# Reading a nanobody interface on a nematode oxidoreductase

The binder covers a largely hydrophobic surface on an NADP-dependent oxidoreductase domain-containing protein from Rhabditida. That surface takes in an isoleucine-rich stretch of chain, a helix bearing both greasy and charged side chains, and the loop that follows the helix.

Target sequence: MLFQKEGSDKTAYSDEDYLTTWKSLEECVKEGKIRSIGLANFNHKQIERLLANCTIKPALLQVECHPYFQQKKLRAFCNERGIVVNAYSSLANPGSAYFRKEDDPNVLTDPVMKKIAEAHKKSTAQVALRWAVQQNIIVIPKSTREQIIRENADLFDFQLIDGEMKAIDGMDRGWRILHLDSDADHPLYPFSEEY

Starting binder, a 121-residue nanobody: EVQLVESGGGLVQPGGSLRLSCAASGSIFFILLEAWYRQAPGKGRELVAGILNGRYTLYADSVKGRFTISRDNAKNTLYLQMNSLRPEDTAVYYCAFLLYDLRRGRIGPYWGQGTLVTVSS

This is the structural model for those sequences.
Amino acid sequence: MLFQKEGSDKTAYSDEDYLTTWKSLEECVKEGKIRSIGLANFNHKQIERLLANCTIKPALLQVECHPYFQQKKLRAFCNERGIVVNAYSSLANPGSAYFRKEDDPNVLTDPVMKKIAEAHKKSTAQVALRWAVQQNIIVIPKSTREQIIRENADLFDFQLIDGEMKAIDGMDRGWRILHLDSDADHPLYPFSEEY
Amino acid sequence: EVQLVESGGGLVQPGGSLRLSCAASGSIFFILLEAWYRQAPGKGRELVAGILNGRYTLYADSVKGRFTISRDNAKNTLYLQMNSLRPEDTAVYYCAFLLYDLRRGRIGPYWGQGTLVTVSS
């Protein structure tokens, strides 16, 4: 379970029932110690249960989301409930040998992404990030490399057209990179559900 | 409604300095990027400097070492300090934020109206 706190960048995992943790965070908001609280790696059933038992609604949900794993059902679920989606692995971790096999798909070299990038004179990374932003998905790049930071900053001056958005929608193949398999036997493991 | 208001432009001699200000107001949930862009006559708009996720600064190569971007959180104001100005820095300068607007419920770019900087003898 990952919490996003305004004014603090802390991640917390707990073996306890997430409702217990959430009530503690709600108390911190009421005491003025933090301004807002959110969720990470929740499925829709866990969000439903939380919403039925909370006094402060989660502001956002952080989940893996990128062109190969678009989270269409979970995003629709969150949007209907006013929960903002924040994508991690928004470029599908193209440089991570730890999480990737040699034959895994690569957003940065994908022919669909390359064609769109050429049409806009942008990089494939910029196209992927623009796709997320146009769908109101918050992206927070974690790279400190200047070129990646520059590309993330240069998203204001173009927009993908409907045909391009549909082409990227066709890239979805349910390819989850981060499974958290070490926790898979946990009763509250979120990724056994379809979404 | 989110609004951005620039100030601080003007006429300055080569080698001079100016400080641009951008006051931001409105219902803002999250700011991904706050930036200065410029557009010289007959050219496209280009990124000059930015702050990504409130932490990572970047500069166009043409302004590195001369321009400094900063933010005053108490005044909710973005600054661009421009030193050692050159005639090629002449442009309309725009502040721009990529942010989640609470009232509209969407992520969108917001742009100021622009402030003219002229560097000339």
């Amino acid at each position: 379970m990952l919490f996003q706190k305004e004014g603090s960048d802390k991640t917390a995992y707990s073996d306890e029932d997430y409702l217990t943790t959430w009530k503690s965070l709600e108390e911190c908001v009421k005491e003025g110690k933090i301004r807002s609280i959110g969720l990470a790696n929740f499925n829709h059933k866990q969000i439903e249960r939380l919403l039925a038992n909370c006094t402060i609604k989660p502001a956002l949900l952080q989940v893996e989301c990128h062109p190969y794993f678009q989270q269409k059902k979970l995003r629709a679920f969150c949007n209907e409930r006013g929960i903002v989606v924040n994508a991690y692995s928004s470029l599908a971790n193209p440089g991570s040998a730890y999480f990737r096999k040699e034959d895994d798909p690569n957003v940065l070299t994908d022919p669909v992404m390359k064609k769109i990038a050429e049409a806009h004179k942008k990089s494939t990374a910029q196209v992927a990030l623009r796709w997320a932003v146009q769908q109101n998905i918050i992206v927070i790049p974690k790279s400190t490399r200047e070129q990646i930071i520059r590309e993330n900053a240069d998203l204001f001056d173009f927009q993908l057209i409907d045909g391009e958005m549909k082409a990227i929608d066709g890239m979805d193949r349910g390819w989850r990179i981060l499974h958290l398999d070490s926790d898979a036997d946990h009763p509250l493991y979120p990724f056994s559900e379809e979404y | 409604e989110v609004q951005l208001v620039e100030s601080g432009g003007g006429l300055v001699q080569p080698g001079g300095s100016l400080r641009l200000s951008c006051a931001a107001s409105g219902s803002i949930f999250f700011i991904l990027l706050e930036a200065w862009y410029r557009q010289a006559p007959g050219k496209g708009r280009e990124l000059v400097a930015g702050i990504l996720n409130g932490r990572y600064t970047l500069y166009a190569d043409s302004v590195k070492g001369r321009f400094t971007i900063s933010r005053d959180n108490a005044k909710n104001t973005l600054y661009l300090q421009m030193n050692s100005l050159r005639p090629e820095d002449t442009a309309v300068y725009y502040c721009a934020f990529l942010l989640y607007d609470l009232r509209r419920g969407r992520i969108g770019p917001y742009w100021g109206q622009g402030t003219l900087v002229t560097v000339s003898s």

All structures and binding outcomes here come from computation, and none has been measured. Residues are numbered sequentially along each chain, not by an antibody scheme. Each variant makes one or more swaps in the reference, meaning the best design so far, and is compared with it.

## The CDR loops around target I138 and I149

Q: Is L52→H together with I107→T an upgrade?

A: No, it is a predicted downgrade. In the reference, L52 of CDR2 rests against target I149 and N152. I107 of CDR3 nestles among target V133, N136, I137 and I138, with a backbone hydrogen bond to N136. The variant has no reliable binding pose. Both swaps put polar groups into mostly greasy surroundings, a plausible cause, but their effects cannot be separated.

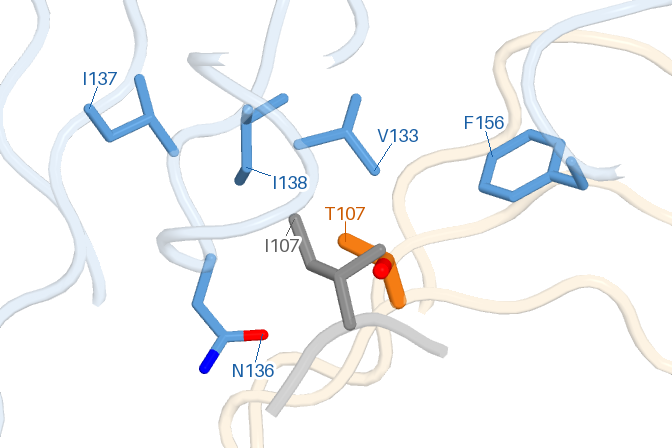
The I107→T swap beside target V133, N136, I137 and I138, with the old side chain gray, the new one orange and target residues blue. Throughout, dashed lines are the polar contacts of just the one model drawn; the description keeps to bonds found in a majority of the models.

Q: How does predicted affinity change with F30→L and L52→I?

A: It falls. F30 of CDR1 lies against target I138 and I140, while L52 meets the target helix. Both replacements are hydrophobic, yet the binder can no longer be placed with confidence. Leucine lacks the broad ring of phenylalanine, and isoleucine branches nearer the backbone than leucine, so shape may matter at either site.

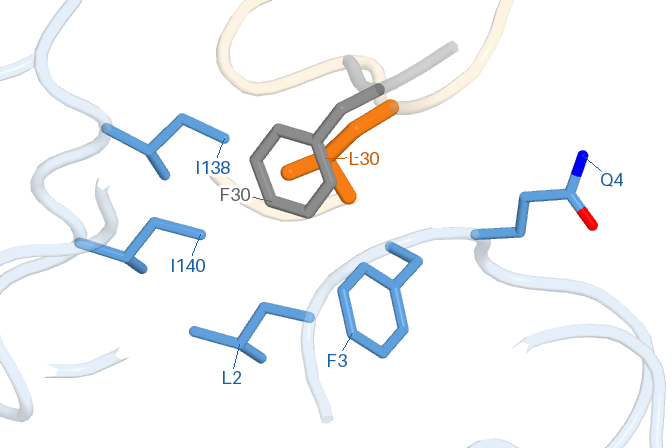
The F30→L swap with target F3, I138 and I140.

Q: Does modelled binding get worse or better with Y100→I?

A: Worse, most likely. Y100 of CDR3 leans on target V84, and with isoleucine there, no dependable pose emerges. This swap stands alone, so it suggests that a shorter, branched side chain cannot replace the reach or flat face of tyrosine.

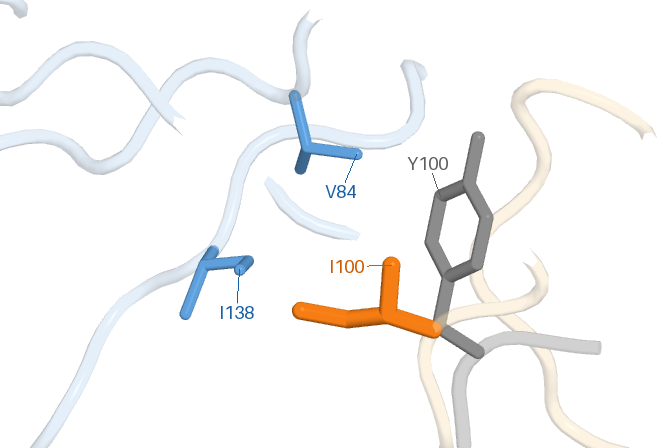
The Y100→I swap with target V84 and I138.

Q: Is this binder improved by R106→T and I107→K?

A: It appears not; predicted binding worsens. R106 of CDR3 only grazes target N136, whereas I107 is well enclosed. The variant's pose is too uncertain to read. A lysine charge among the target's valine and isoleucines is the likelier problem, though the pairing leaves that unproven.

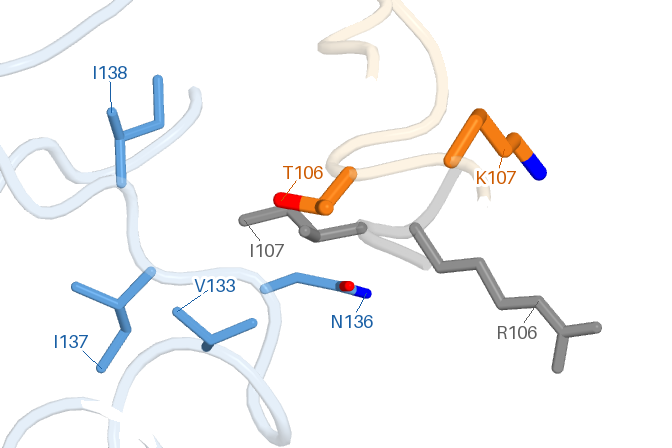
The I107→K and R106→T swaps near target V133, N136, I137 and I138.

Q: Is L32→I combined with I107→T an upgrade?

A: No, the prediction is a downgrade, and the complex again lacks a trustworthy pose. L32 of CDR1 has only a glancing contact with target V139. Threonine keeps the branching of I107 but is smaller and carries a hydroxyl, which may suit the patch around target V133 and I138 poorly.

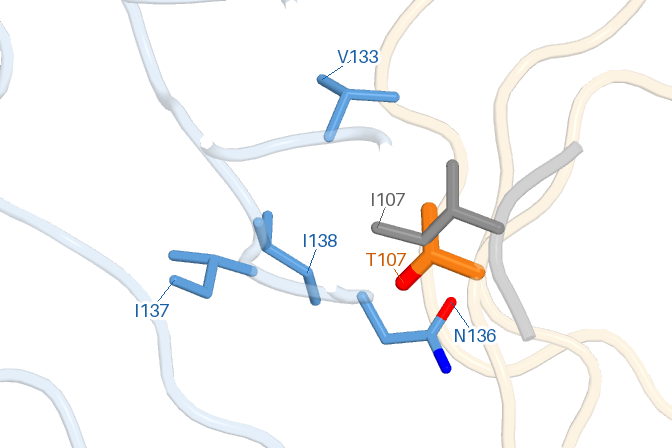
The I107→T swap with target V133, N136, I137 and I138.

## CDR1 and the loop around target F156

Q: What happens to predicted affinity with L32→I alone?

A: It rises, and this variant becomes the reference. I32 brushes target I138 instead of V139, and the binder's L52 gains a contact with target P141. So light a touch suggests an indirect benefit, perhaps through the shape of CDR1. The result also points to I107→T as the harmful swap in the previous pair.

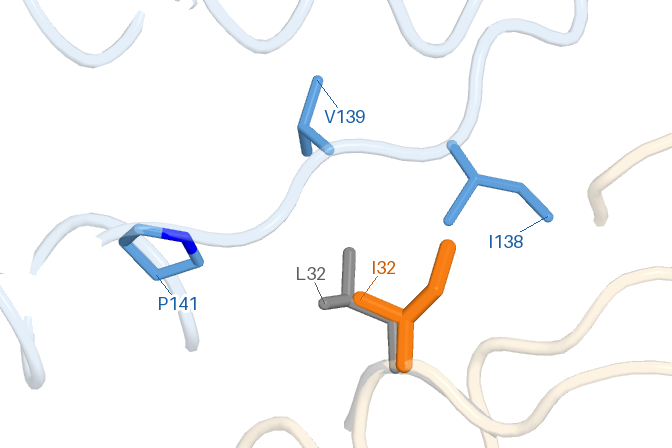
The L32→I swap with target I138, V139 and P141.

Q: Is binding predicted to get worse or better with F30→M and Y56→Q?

A: Worse, most likely. M30 keeps the contact that F30 has with target I138. In CDR2, Q56 stays against target I149, as Y56 does, and adds a hydrogen bond to the backbone of target S143.

Elsewhere, the binder's F29 gains target S36, and its I32 and Y100 settle against target I138. However, L52 loses target P141 and N152, and I107 loses target V133. These losses may outweigh the gains, but neither swap can be singled out.

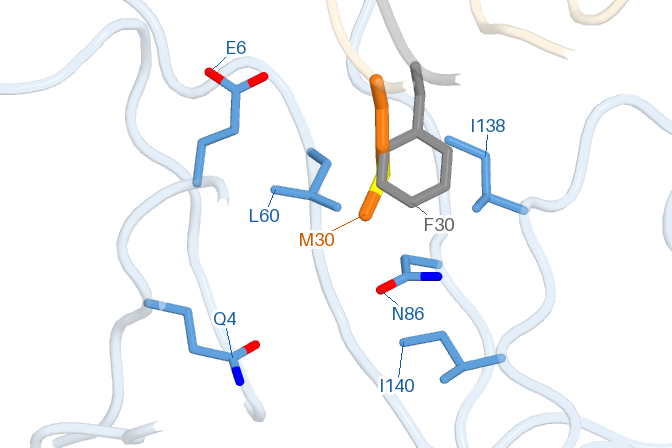
The F30→M swap with target L60, N86, I138 and I140.

Q: Does P109→I improve this binder?

A: It appears not; modelled binding weakens. P109 of CDR3 is one of several binder residues surrounding target F156, and the isoleucine variant has no well-defined pose. Proline offers a compact ring and also restrains the backbone, so the swap could disturb either the fit or the course of the loop.

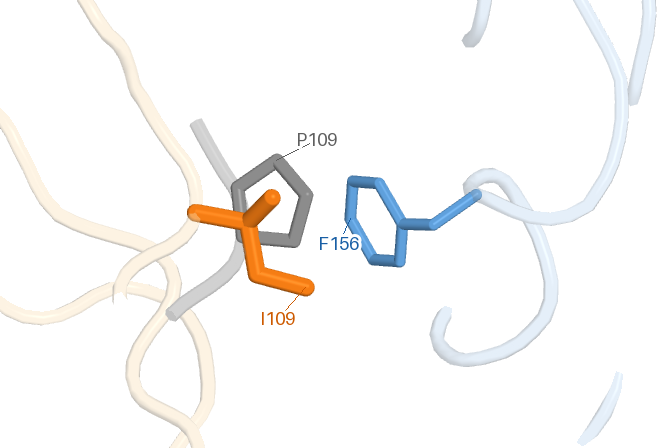
The P109→I swap beside target F156.

Q: Is L33→I an upgrade?

A: Yes, a predicted upgrade, and it joins I32 in the reference. L33 of CDR1 contacts target A153 and F156; I33 keeps both and also reaches target L155. The binder's I32 now sits firmly against target I138, while framework Y37 lies against target F156 and forms a hydrogen bond with target D154. Moving a branch without changing size seems to seat this hydrophobic region more snugly.

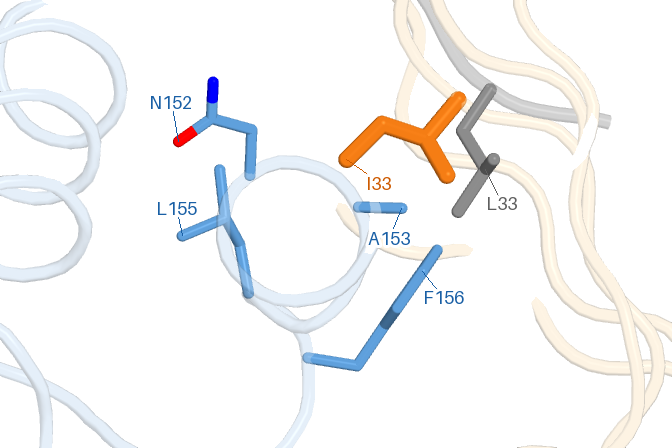
The L33→I swap with target A153, L155 and F156.

## CDR3 and the margins of the interface

Q: How does predicted affinity respond to L98→F and G105→E, both in CDR3?

A: It falls sharply. L98 fits among target V133, L155 and F156. F98 keeps V133 and F156 but trades L155 for target R130. E105, like the glycine it replaces, merely skims target N136. The larger ring may be crowded, or the new negative charge may be unwelcome; this pair cannot tell us which.

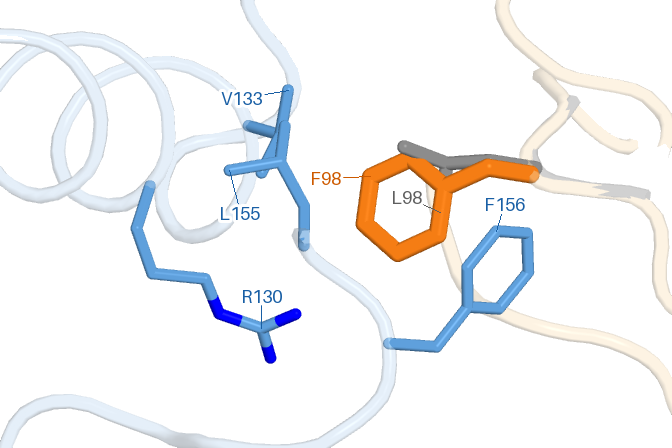
The L98→F swap with target R130, V133, L155 and F156.

Q: Does modelled binding get worse or better with G105→R?

A: Better, most likely, so R105 is carried forward. Where glycine makes only faint contact with target N136, arginine forms a hydrogen bond to the backbone of target N79. Its long side chain can reach beyond the hydrophobic center, which may explain the gain. Position 105 evidently does not need glycine.

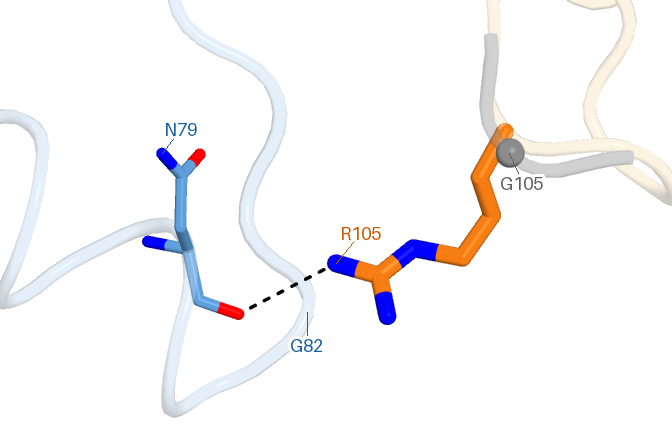
The G105→R swap with target N79 and G82.

Q: Is this binder improved by R55→N?

A: It appears not; predicted binding stays about the same. Neither arginine nor asparagine at this CDR2 position makes a lasting contact with the target, which is consistent with the charge mattering little. The reference keeps R55.

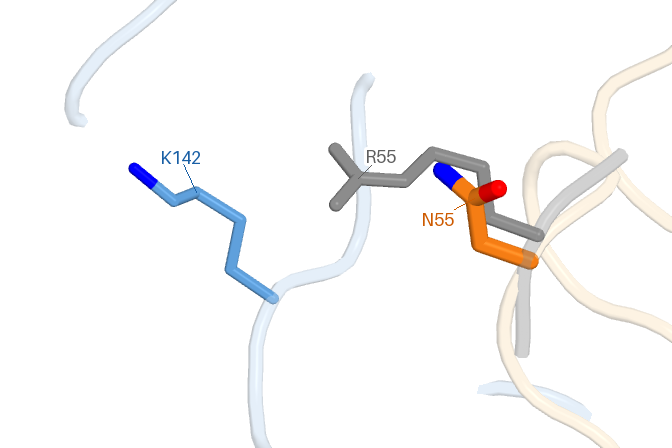
The R55→N swap with target K142.

Q: Is I107→E an upgrade?

A: No, it is a large predicted downgrade. The reference holds I107 among target V133, N136, I137 and I138, but the glutamate variant yields no credible pose. Burying a carboxylate there would probably cost its surrounding water with little in return. Together with the threonine and lysine variants, this isolated swap argues for a nonpolar side chain at 107.

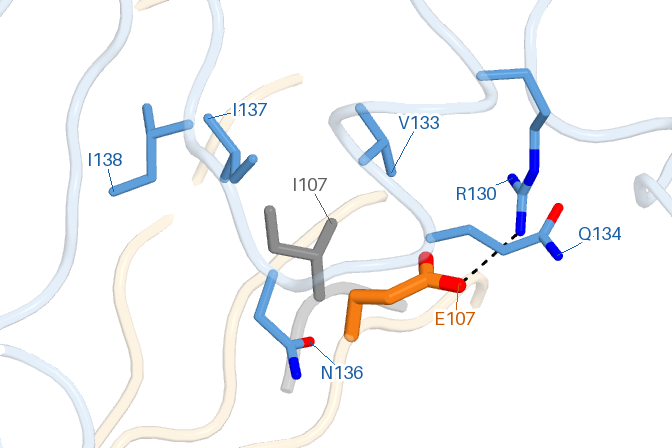
The I107→E swap with target V133, N136, I137 and I138.

## The target helix and neighboring loops

Q: What change in predicted affinity follows from Y56→A and L58→G?

A: It rises, and both CDR2 swaps enter the reference. A56 still contacts target I149 despite losing the ring. L58 presses against target I149 and R150, whereas G58 only lightly touches those residues and target E146. Meanwhile, the binder's framework L47 gains a contact with target D154. Removing bulk may let the nanobody settle more comfortably along the helix, though the credit belongs to the pair.

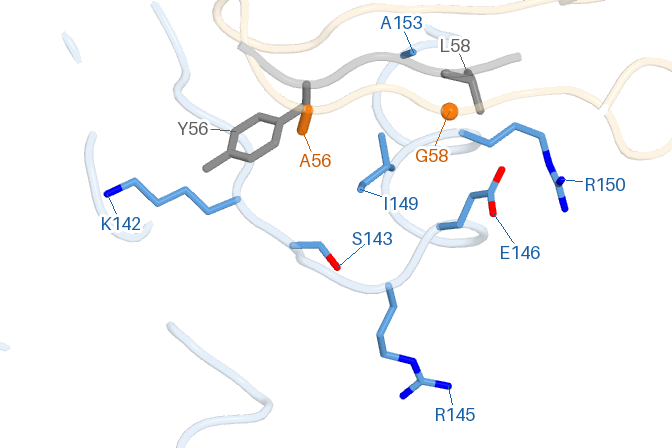
The Y56→A and L58→G swaps with target E146, I149 and R150.

Q: Is binding expected to get worse or better with S27→A?

A: Most likely neither. This CDR1 position has no consistent target contact as either serine or alanine, so removing the hydroxyl seems to cost and gain little. S27 stays.

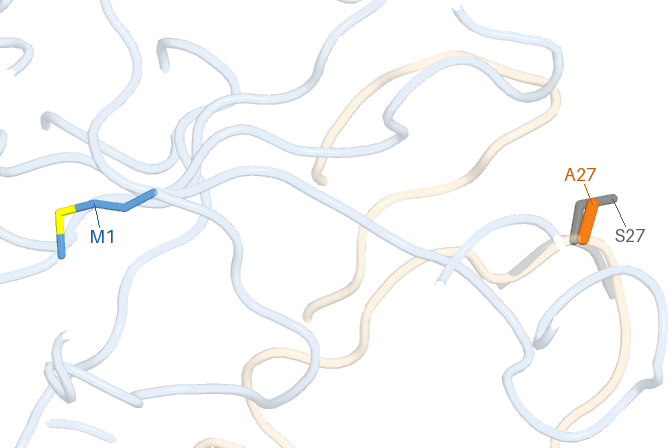
The S27→A swap with target M1.

Q: Does R106→K improve this binder?

A: It appears not; the prediction is essentially unchanged. Both side chains are long and positively charged, and both just graze target N136 from CDR3. The reference retains R106.

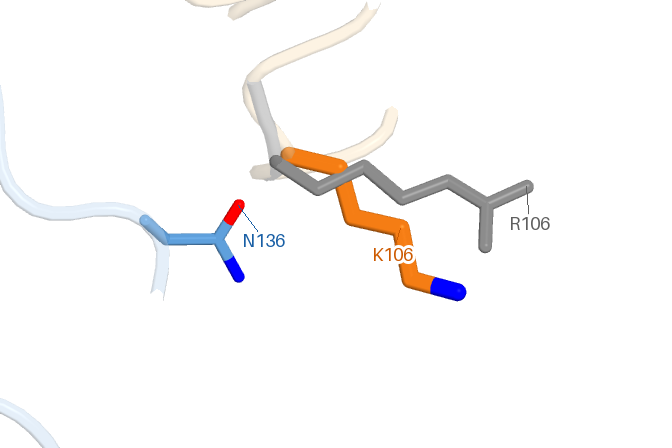
The R106→K swap beside target N136.

## The whole interface

The best design carries L32→I, L33→I, Y56→A, L58→G and G105→R. It is predicted to bind far better than the starting nanobody, and its interface is modelled with confidence.

Final sequence: EVQLVESGGGLVQPGGSLRLSCAASGSIFFIIIEAWYRQAPGKGRELVAGILNGRATGYADSVKGRFTISRDNAKNTLYLQMNSLRPEDTAVYYCAFLLYDLRRRRIGPYWGQGTLVTVSS

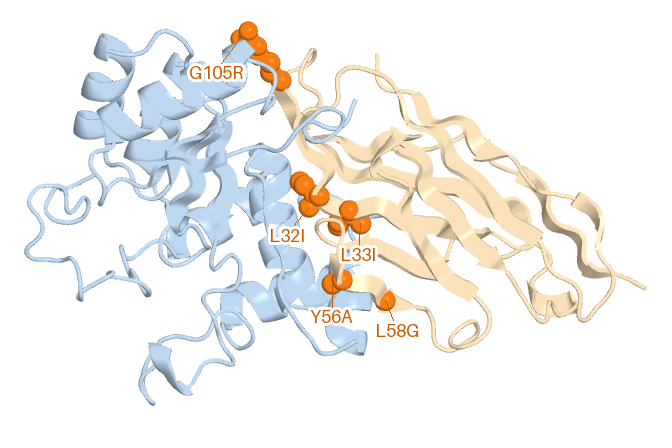
The final complex, with the target pale blue, the binder pale orange and the side chains that differ from the start shown as orange spheres.

The predictions favor a closely fitted hydrophobic core. Target F156 is surrounded by the binder's I33, A35, Y37, A96, L98, P109 and W111. Target I138 is met by the binder's F29, F30, I32, Y100 and I107. The clearest preferences are isoleucine at binder positions 32, 33 and 107, tyrosine at 100 and proline at 109. F30, L52 and L98 are prudent to keep, although they are replaced only in paired swaps.

Along the target helix, the predictions favor small side chains at binder positions 56 and 58 together, with L52 against target I149. Polar contacts border the core: binder D61 and K64 form salt bridges with target R150 and E146 respectively, and binder Y37 hydrogen-bonds to target D154. Arginine is favored at binder position 105, although its bond to target N79 is not among the final model's contacts. Binder positions 27, 55 and 106 tolerate the single swaps tried there.

Above all, the predictions argue against polar or charged side chains at binder position 107, and against treating hydrophobic residues as interchangeable on a surface that seems so sensitive to shape.